Scientist: The target is an mRNA interferase: MKRGEVWLTQLDPTIGSEIQKTRPTLIVSPDQLNGILPLVTIVPLTSGSRRARFHVPVHFAGKDGYIVVEQMRSLDKRRLVRRLGVIDSDELSHTFDALKLYFAP

The starting nanobody, numbered sequentially along its chain, is: EVQLVESGGGLVQPGGSLTLSCAASGSTSSPLYSAWYRQAPGKKRELVAGIDYKGGTNYADSVKGRFTISRDNAKNSVYLQMNSLRAEDTAVYYCAVVYFDETGPLHWGQGTLVTVSS

Modelled complex:
Amino acid sequence: MKRGEVWLTQLDPTIGSEIQKTRPTLIVSPDQLNGILPLVTIVPLTSGSRRARFHVPVHFAGKDGYIVVEQMRSLDKRRLVRRLGVIDSDELSHTFDALKLYFAP
Amino acid sequence: EVQLVESGGGLVQPGGSLTLSCAASGSTSSPLYSAWYRQAPGKKRELVAGIDYKGGTNYADSVKGRFTISRDNAKNSVYLQMNSLRAEDTAVYYCAVVYFDETGPLHWGQGTLVTVSS
Repeated sequence: MKRGEVWLTQLDPTIGSEIQKTRPTLIVSPDQLNGILPLVTIVPLTSGSRRARFHVPVHFAGKDGYIVVEQMRSLDKRRLVRRLGVIDSDELSHTFDALKLYFAP
Repeated sequence: EVQLVESGGGLVQPGGSLTLSCAASGSTSSPLYSAWYRQAPGKKRELVAGIDYKGGTNYADSVKGRFTISRDNAKNSVYLQMNSLRAEDTAVYYCAVVYFDETGPLHWGQGTLVTVSS
């Protein structure tokens, strides 16, 4: 599990054998911590329209969409079901720019 | 808007084979991930097999070497070839699909019953 990877991720583990919300998410936490901690920090991808200036355009799995930085979340690594791939380095850099913008006073 | 229809279930003797099919309609895009789950009476629904958009597959340990997942993107369909069936494979089998252009949970079909009986 490395920064820049996109994983299929279970967002709600509280319901027994049923599968709840499962979405593509981008790992943004640093690799040193990803190898040590039981948690990773992710931001989800969506195919919807851009709704804010800090949403980052992304092309992934043959589709255009957005990285939704305000939905950033720390979660247990066991929720990461399947590695889907890696985003482009420019898209990853833009994600950090968007996080800075989102948190700016 | 996405509808999944499973088929191919039935009654089969131990050691027999079945092919399950899942047809998707109402989507204009290819899935990121397609999977077969199963639920036996009194048990939780468990993952059986999955296939991602690159064709990479994963299987539950209990079915490795006996079951094969495949897909046909032109037909919006995913298949489960089940060989060397055992009594413990008796369950309702569910198709599930995840699309990039949706943010909700996995889409589920209604399921198809597989009964393995001597």

Colleague: All structures and binding outcomes here are predicted, not measured.

Scientist: Does S29I, in the binder's CDR1, make it a tighter or a looser binder?

Colleague: S29 only grazes target K63. The prediction is looser, with no reliable placement on the target. A branched hydrophobic side chain may suit this polar edge poorly, though so faint a contact explains little.

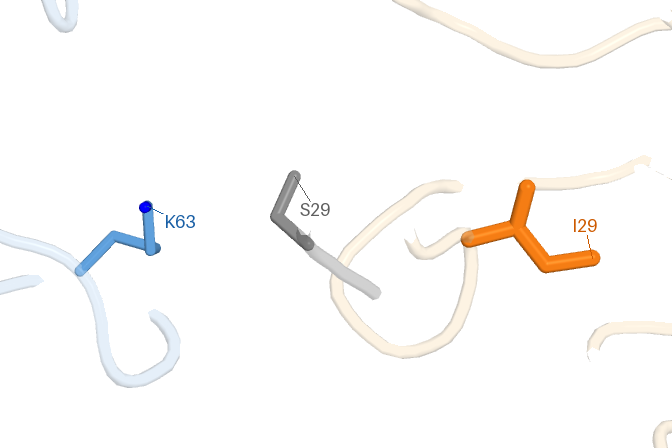
S29I is overlaid on the earlier pose near target K63, with the old side chain gray, the new one orange and target residues blue. Here and below, any dashes link polar atoms that lie close in one sampled model; some don't hold up in repeat predictions, and the text doesn't count them.

Scientist: Does Y53R, in CDR2, make the binder stick better?

Colleague: Y53 rests against target A61 and L84 and hydrogen bonds to the L84 backbone. Predicted binding gets worse, and no dependable pose emerges. Arginine probably fits badly because it replaces a flat ring with a flexible, charged chain on a nonpolar patch.

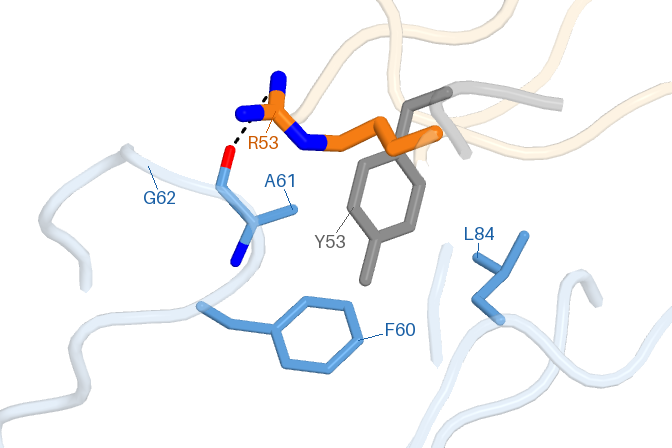
Y53R is shown with target F60, A61, G62 and L84.

Scientist: What is the binding consequence of Y33N, F100E, E102Y and L106Y together?

Colleague: Y33 lies against target L8 and R82, and F100 against target L45, T46, S47, K63 and G65. E102 brushes target S47, and L106 meets target T22. Predicted binding is reduced, leaving the pose uncertain. Losing two well-packed aromatic rings is a plausible cause, but the four changes cannot be separated.

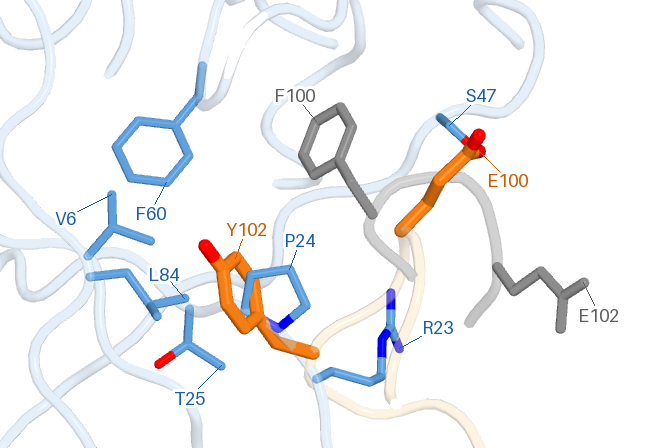
F100E and E102Y are overlaid on the earlier pose, with target residues including R23, P24, S47 and F60.

Scientist: Would you keep or drop D101Q, in CDR3?

Colleague: D101 hydrogen bonds through its backbone to target S47. Drop it, since modelled binding suffers and the candidate has no convincing pose. Glutamine offers the same backbone, so that contact doesn't explain the loss.

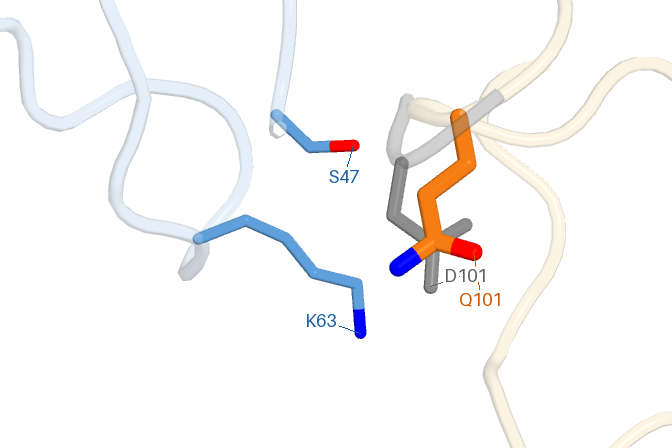
D101Q is shown with target S47 and K63.

Scientist: Is a candidate with S29E, K54M, V98R and F100L tighter or looser?

Colleague: S29 skims target K63, and K54 skims target L84 and G85. V98 sits on target L8, while F100 covers target L45 to S47, K63 and G65. It is predicted to be looser, with no settled pose, so the starting design remains the template for further changes. A charge beside target L8 or the missing ring could each be responsible.

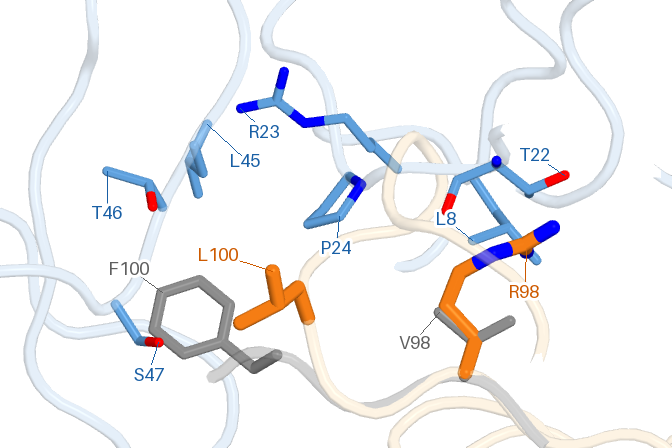
F100L and V98R are overlaid on the earlier pose, with target residues including L8, P24 and L45.

Scientist: Does L106A, in CDR3, improve binding?

Colleague: L106 leans on target T22. Yes, predicted binding improves, and this becomes the template. A106 now contacts target I19, as does binder V98, and binder Y53 reaches target F60. Target R82 trades its hydrogen bond with the binder's T57 backbone for one with N58. The smaller side chain may let CDR3 settle closer around the target loop carrying I19.

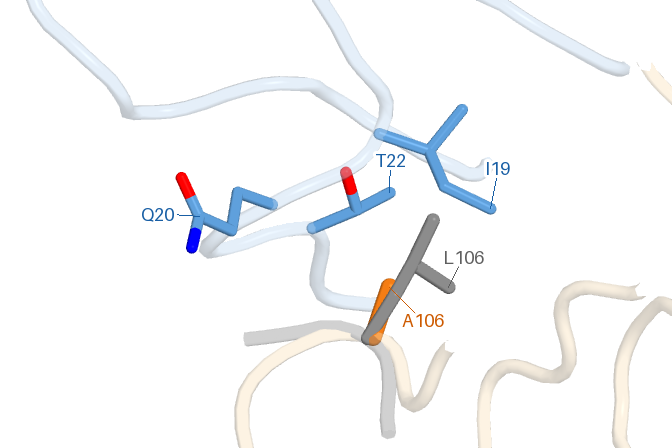
L106A is shown with target I19, Q20 and T22.

Scientist: How would you sum up S29I, L32N, Y33H and Y53S together?

Colleague: S29 grazes target K63 and L32 rests on target P24. Y33 covers target L8 and R82, while Y53 contacts target F60, A61 and L84, hydrogen bonding to the L84 backbone. Computed binding is greatly reduced, and no trustworthy pose remains. Three packing residues become smaller or more polar at once, which likely weakens the hydrophobic interface.

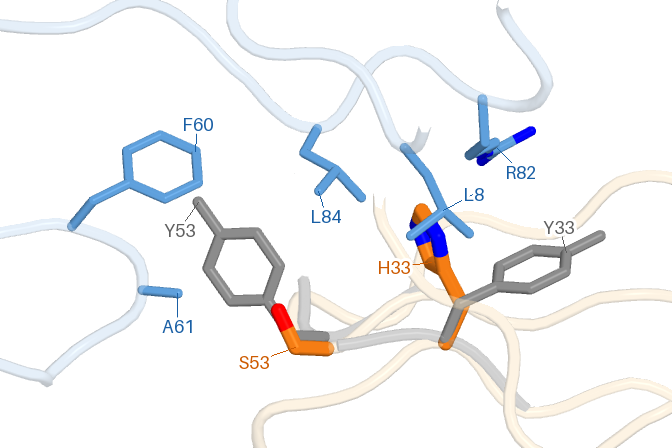
Y33H and Y53S are overlaid on the earlier pose with target L8, F60, A61, R82 and L84.

Scientist: Is S30P, in CDR1, one to keep or drop?

Colleague: S30 has no consistent contact with the target. Either would do, as predicted binding hardly shifts, and the template keeps serine. Proline makes no lasting contact either, and the loop apparently tolerates its stiffer backbone.

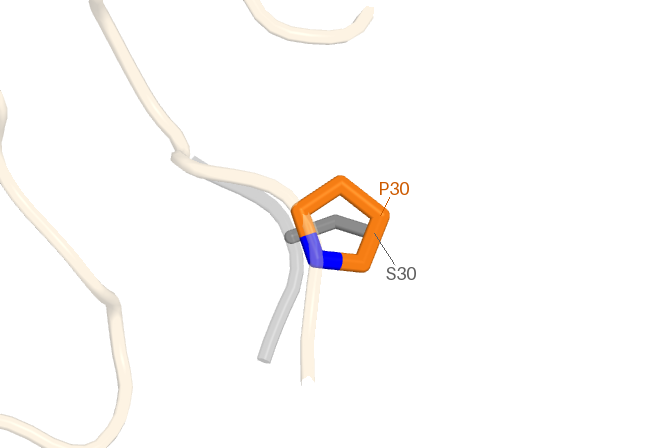
S30P is shown with no target residue close enough to draw.

Scientist: Do K54E, A96P, F100V and A106V tighten or loosen binding?

Colleague: K54 brushes target L84 and G85, and both A96 and A106 touch target I19. F100 nestles among target P24, L45 to S47, K63 and G65, its backbone bonding to S47. Binding is predicted to be far looser, without a reliable pose. Proline may distort the base of CDR3, and valine may be too small at 100 or too bulky at 106, but no cause is isolated.

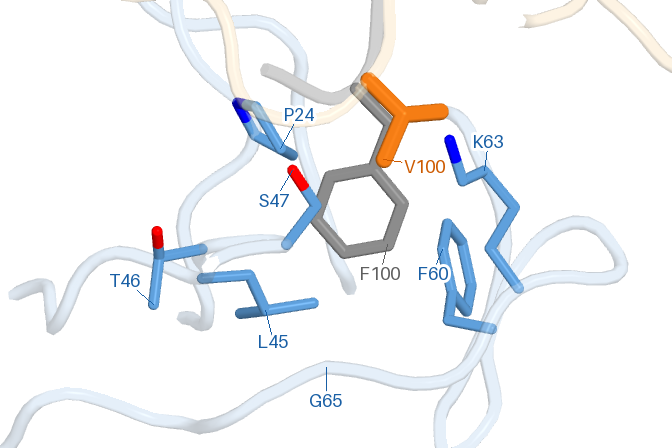
F100V is overlaid on the earlier pose, with target residues including P24, L45, F60 and K63.

Scientist: Does F100W alone help the binder stick?

Colleague: F100 occupies that same pocket, between target P24, L45 to S47, K63 and G65. No, expected binding stays roughly where it was, and the template is unchanged. Tryptophan adds target F60 and D64 but gives up S47, and binder N58 loses its hydrogen bond to target R82. The larger ring seems to fit, with gains and losses cancelling.

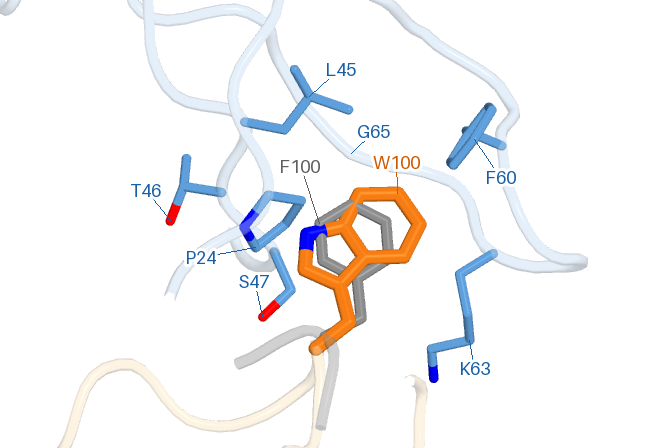
F100W is shown with target residues including P24, L45, S47 and F60.

Scientist: What does P105I, in CDR3, do to binding?

Colleague: P105 lightly touches target K21. Predicted binding is enhanced, making this the template. I105 itself only grazes target Q20, but binder Y33 gains target V81, binder F100 gains target F60, and the binder's T57 backbone bonds to target R82 again. Binder Y53 and N58 lose their hydrogen bonds, and V98 leaves target I19. The benefit looks indirect, perhaps because removing proline frees the loop to adjust.

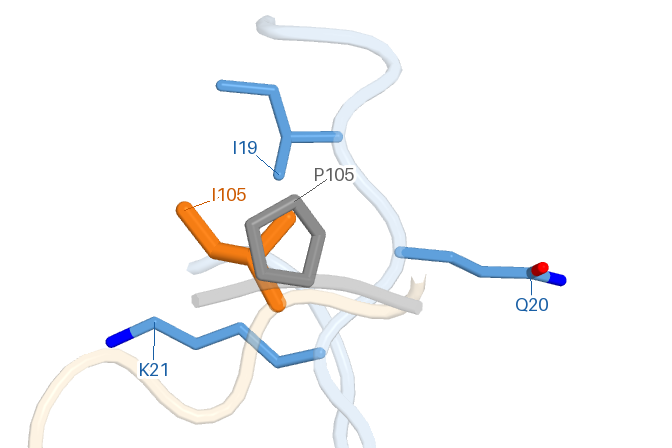
P105I is shown with target I19, Q20 and K21.

Scientist: Would you keep a candidate combining S30P, D52T, N58E and F100W?

Colleague: S30 has no stable contact, D52 forms a salt bridge with target R82, and N58 just reaches that arginine. F100 fills its pocket, with backbone bonds to target S47 and K63. Keep it, because modelled binding improves, and all four changes enter the template.

E58 takes over the salt bridge, T52 settles on target L84, and W100 adds target G65, while P30 stays clear. Binder Y33 leaves target V81 and hydrogen bonds to R82, which loses its bonds to the binder's G56 and T57 backbones. Y33 and V98 both gain target I19. Since S30P and F100W were each neutral on an earlier template, the rearrangement around the arginine may matter most, though this is not isolated.

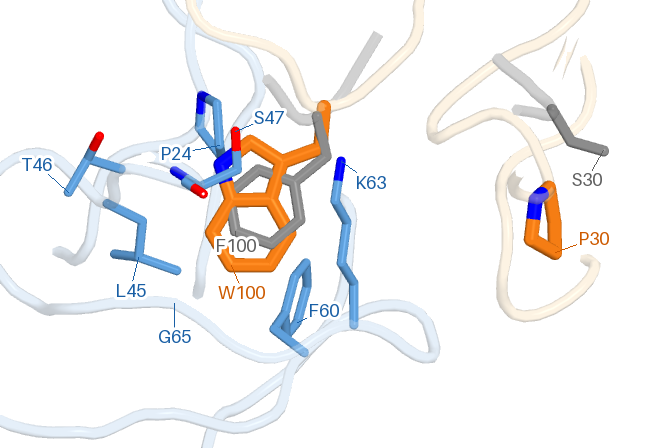
F100W and S30P are shown with target residues including P24, L45, F60, K63 and G65.

Scientist: Is Y53F tighter or looser than this template?

Colleague: Y53 now rests only on target A61. Neither, as predicted affinity about matches the template, which keeps tyrosine. Phenylalanine contacts target F60, A61 and L84, suggesting that the ring does the work here and the hydroxyl is dispensable.

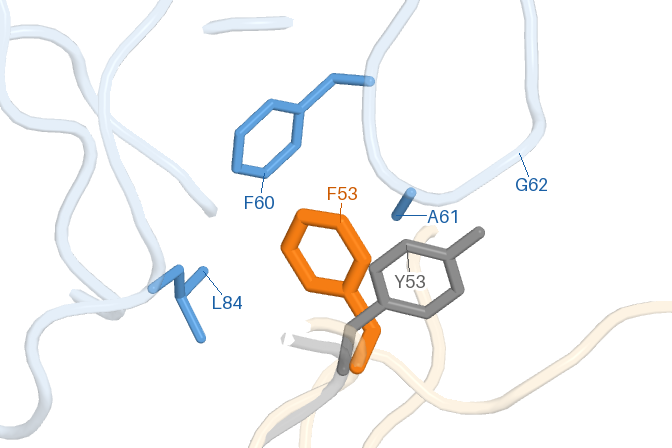
Y53F is shown with target F60, A61, G62 and L84.

Scientist: Does P31I, in CDR1, give the binder a better grip?

Colleague: P31 makes no persistent target contact. Yes, computed binding improves, and the change joins the template. I31 also stays off the target, but neighbouring P30 now meets target K63, while binder W100 loses its backbone bond to that lysine. Replacing one of two consecutive prolines may let CDR1 take a better shape.

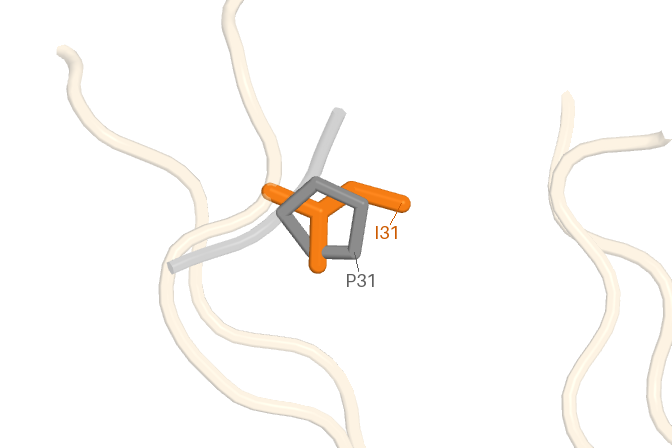
P31I is shown with no target residue near enough to draw.

Scientist: What is the effect of L32F, next door?

Colleague: L32 is tucked among target P24, F60 and L84. Predicted binding is sharply reduced, and the candidate cannot be placed with confidence. Phenylalanine is hydrophobic too, so shape is the likely problem, with a rigid ring crowding a space that leucine fits.

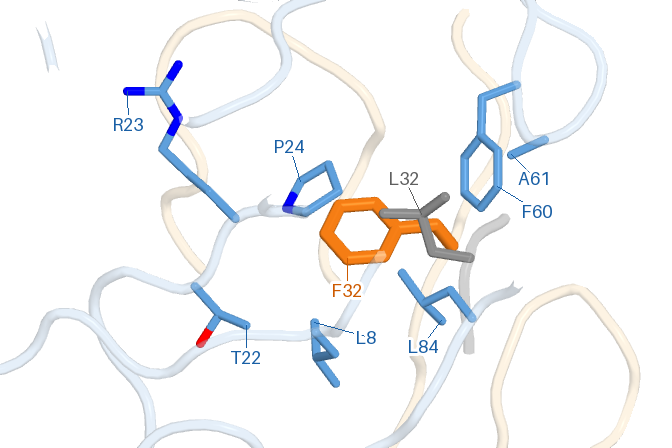
L32F is shown with target residues including L8, P24, F60 and L84.

Scientist: Would you keep or drop S29D?

Colleague: In this template S29 has no regular target contact. Either way, predicted binding is about the same, so serine stays. Aspartate does form a salt bridge with target K63, but at an exposed edge such a pair may barely repay the cost of displacing water.

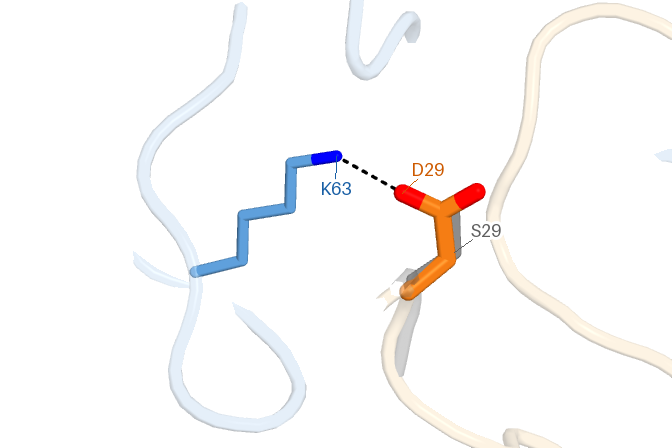
S29D is shown with target K63.

Scientist: Which design comes out best overall?

Colleague: The one carrying S30P, P31I, D52T, N58E, F100W, P105I and L106A. It has a confidently modelled interface and is predicted to bind far better than the start: EVQLVESGGGLVQPGGSLTLSCAASGSTSPILYSAWYRQAPGKKRELVAGITYKGGTEYADSVKGRFTISRDNAKNSVYLQMNSLRAEDTAVYYCAVVYWDETGIAHWGQGTLVTVSS

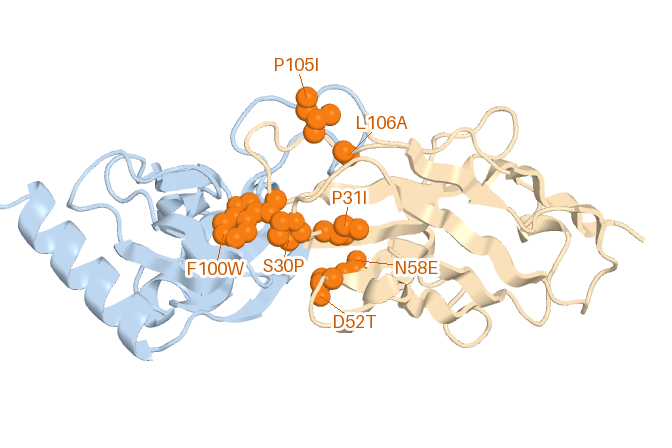
The whole final complex is shown with the target pale blue, the binder pale orange and side chains that differ from the start as orange spheres.

Scientist: What does this target want from a binder?

Colleague: The predictions favor closely fitted nonpolar packing. That means leucine at binder position 32 against target P24, F60 and L84, tyrosine or phenylalanine at 53 over target F60, A61 and L84, and phenylalanine or tryptophan at 100 beside target L45. Tyrosine at 33 spans target L8, I19 and R82. In the best design, glutamate at 58 pairs with that arginine and threonine at 52 meets target L84.

They also favor a small residue at binder 106, where alanine joins Y37, V98 and W108 around target I19. CDR3 adds hydrogen bonds, from E102 to target R23 and T46 to G48, and from the G104 and A106 backbones to target T22 and Q20. Isoleucine is preferred over proline at binder 31 and 105, probably for loop shape.

The changes to avoid, as modelled, are phenylalanine at 32, arginine at 53, isoleucine at 29 and glutamine at 101, along with combinations that give up tyrosine at 33 or the aromatic ring at 100.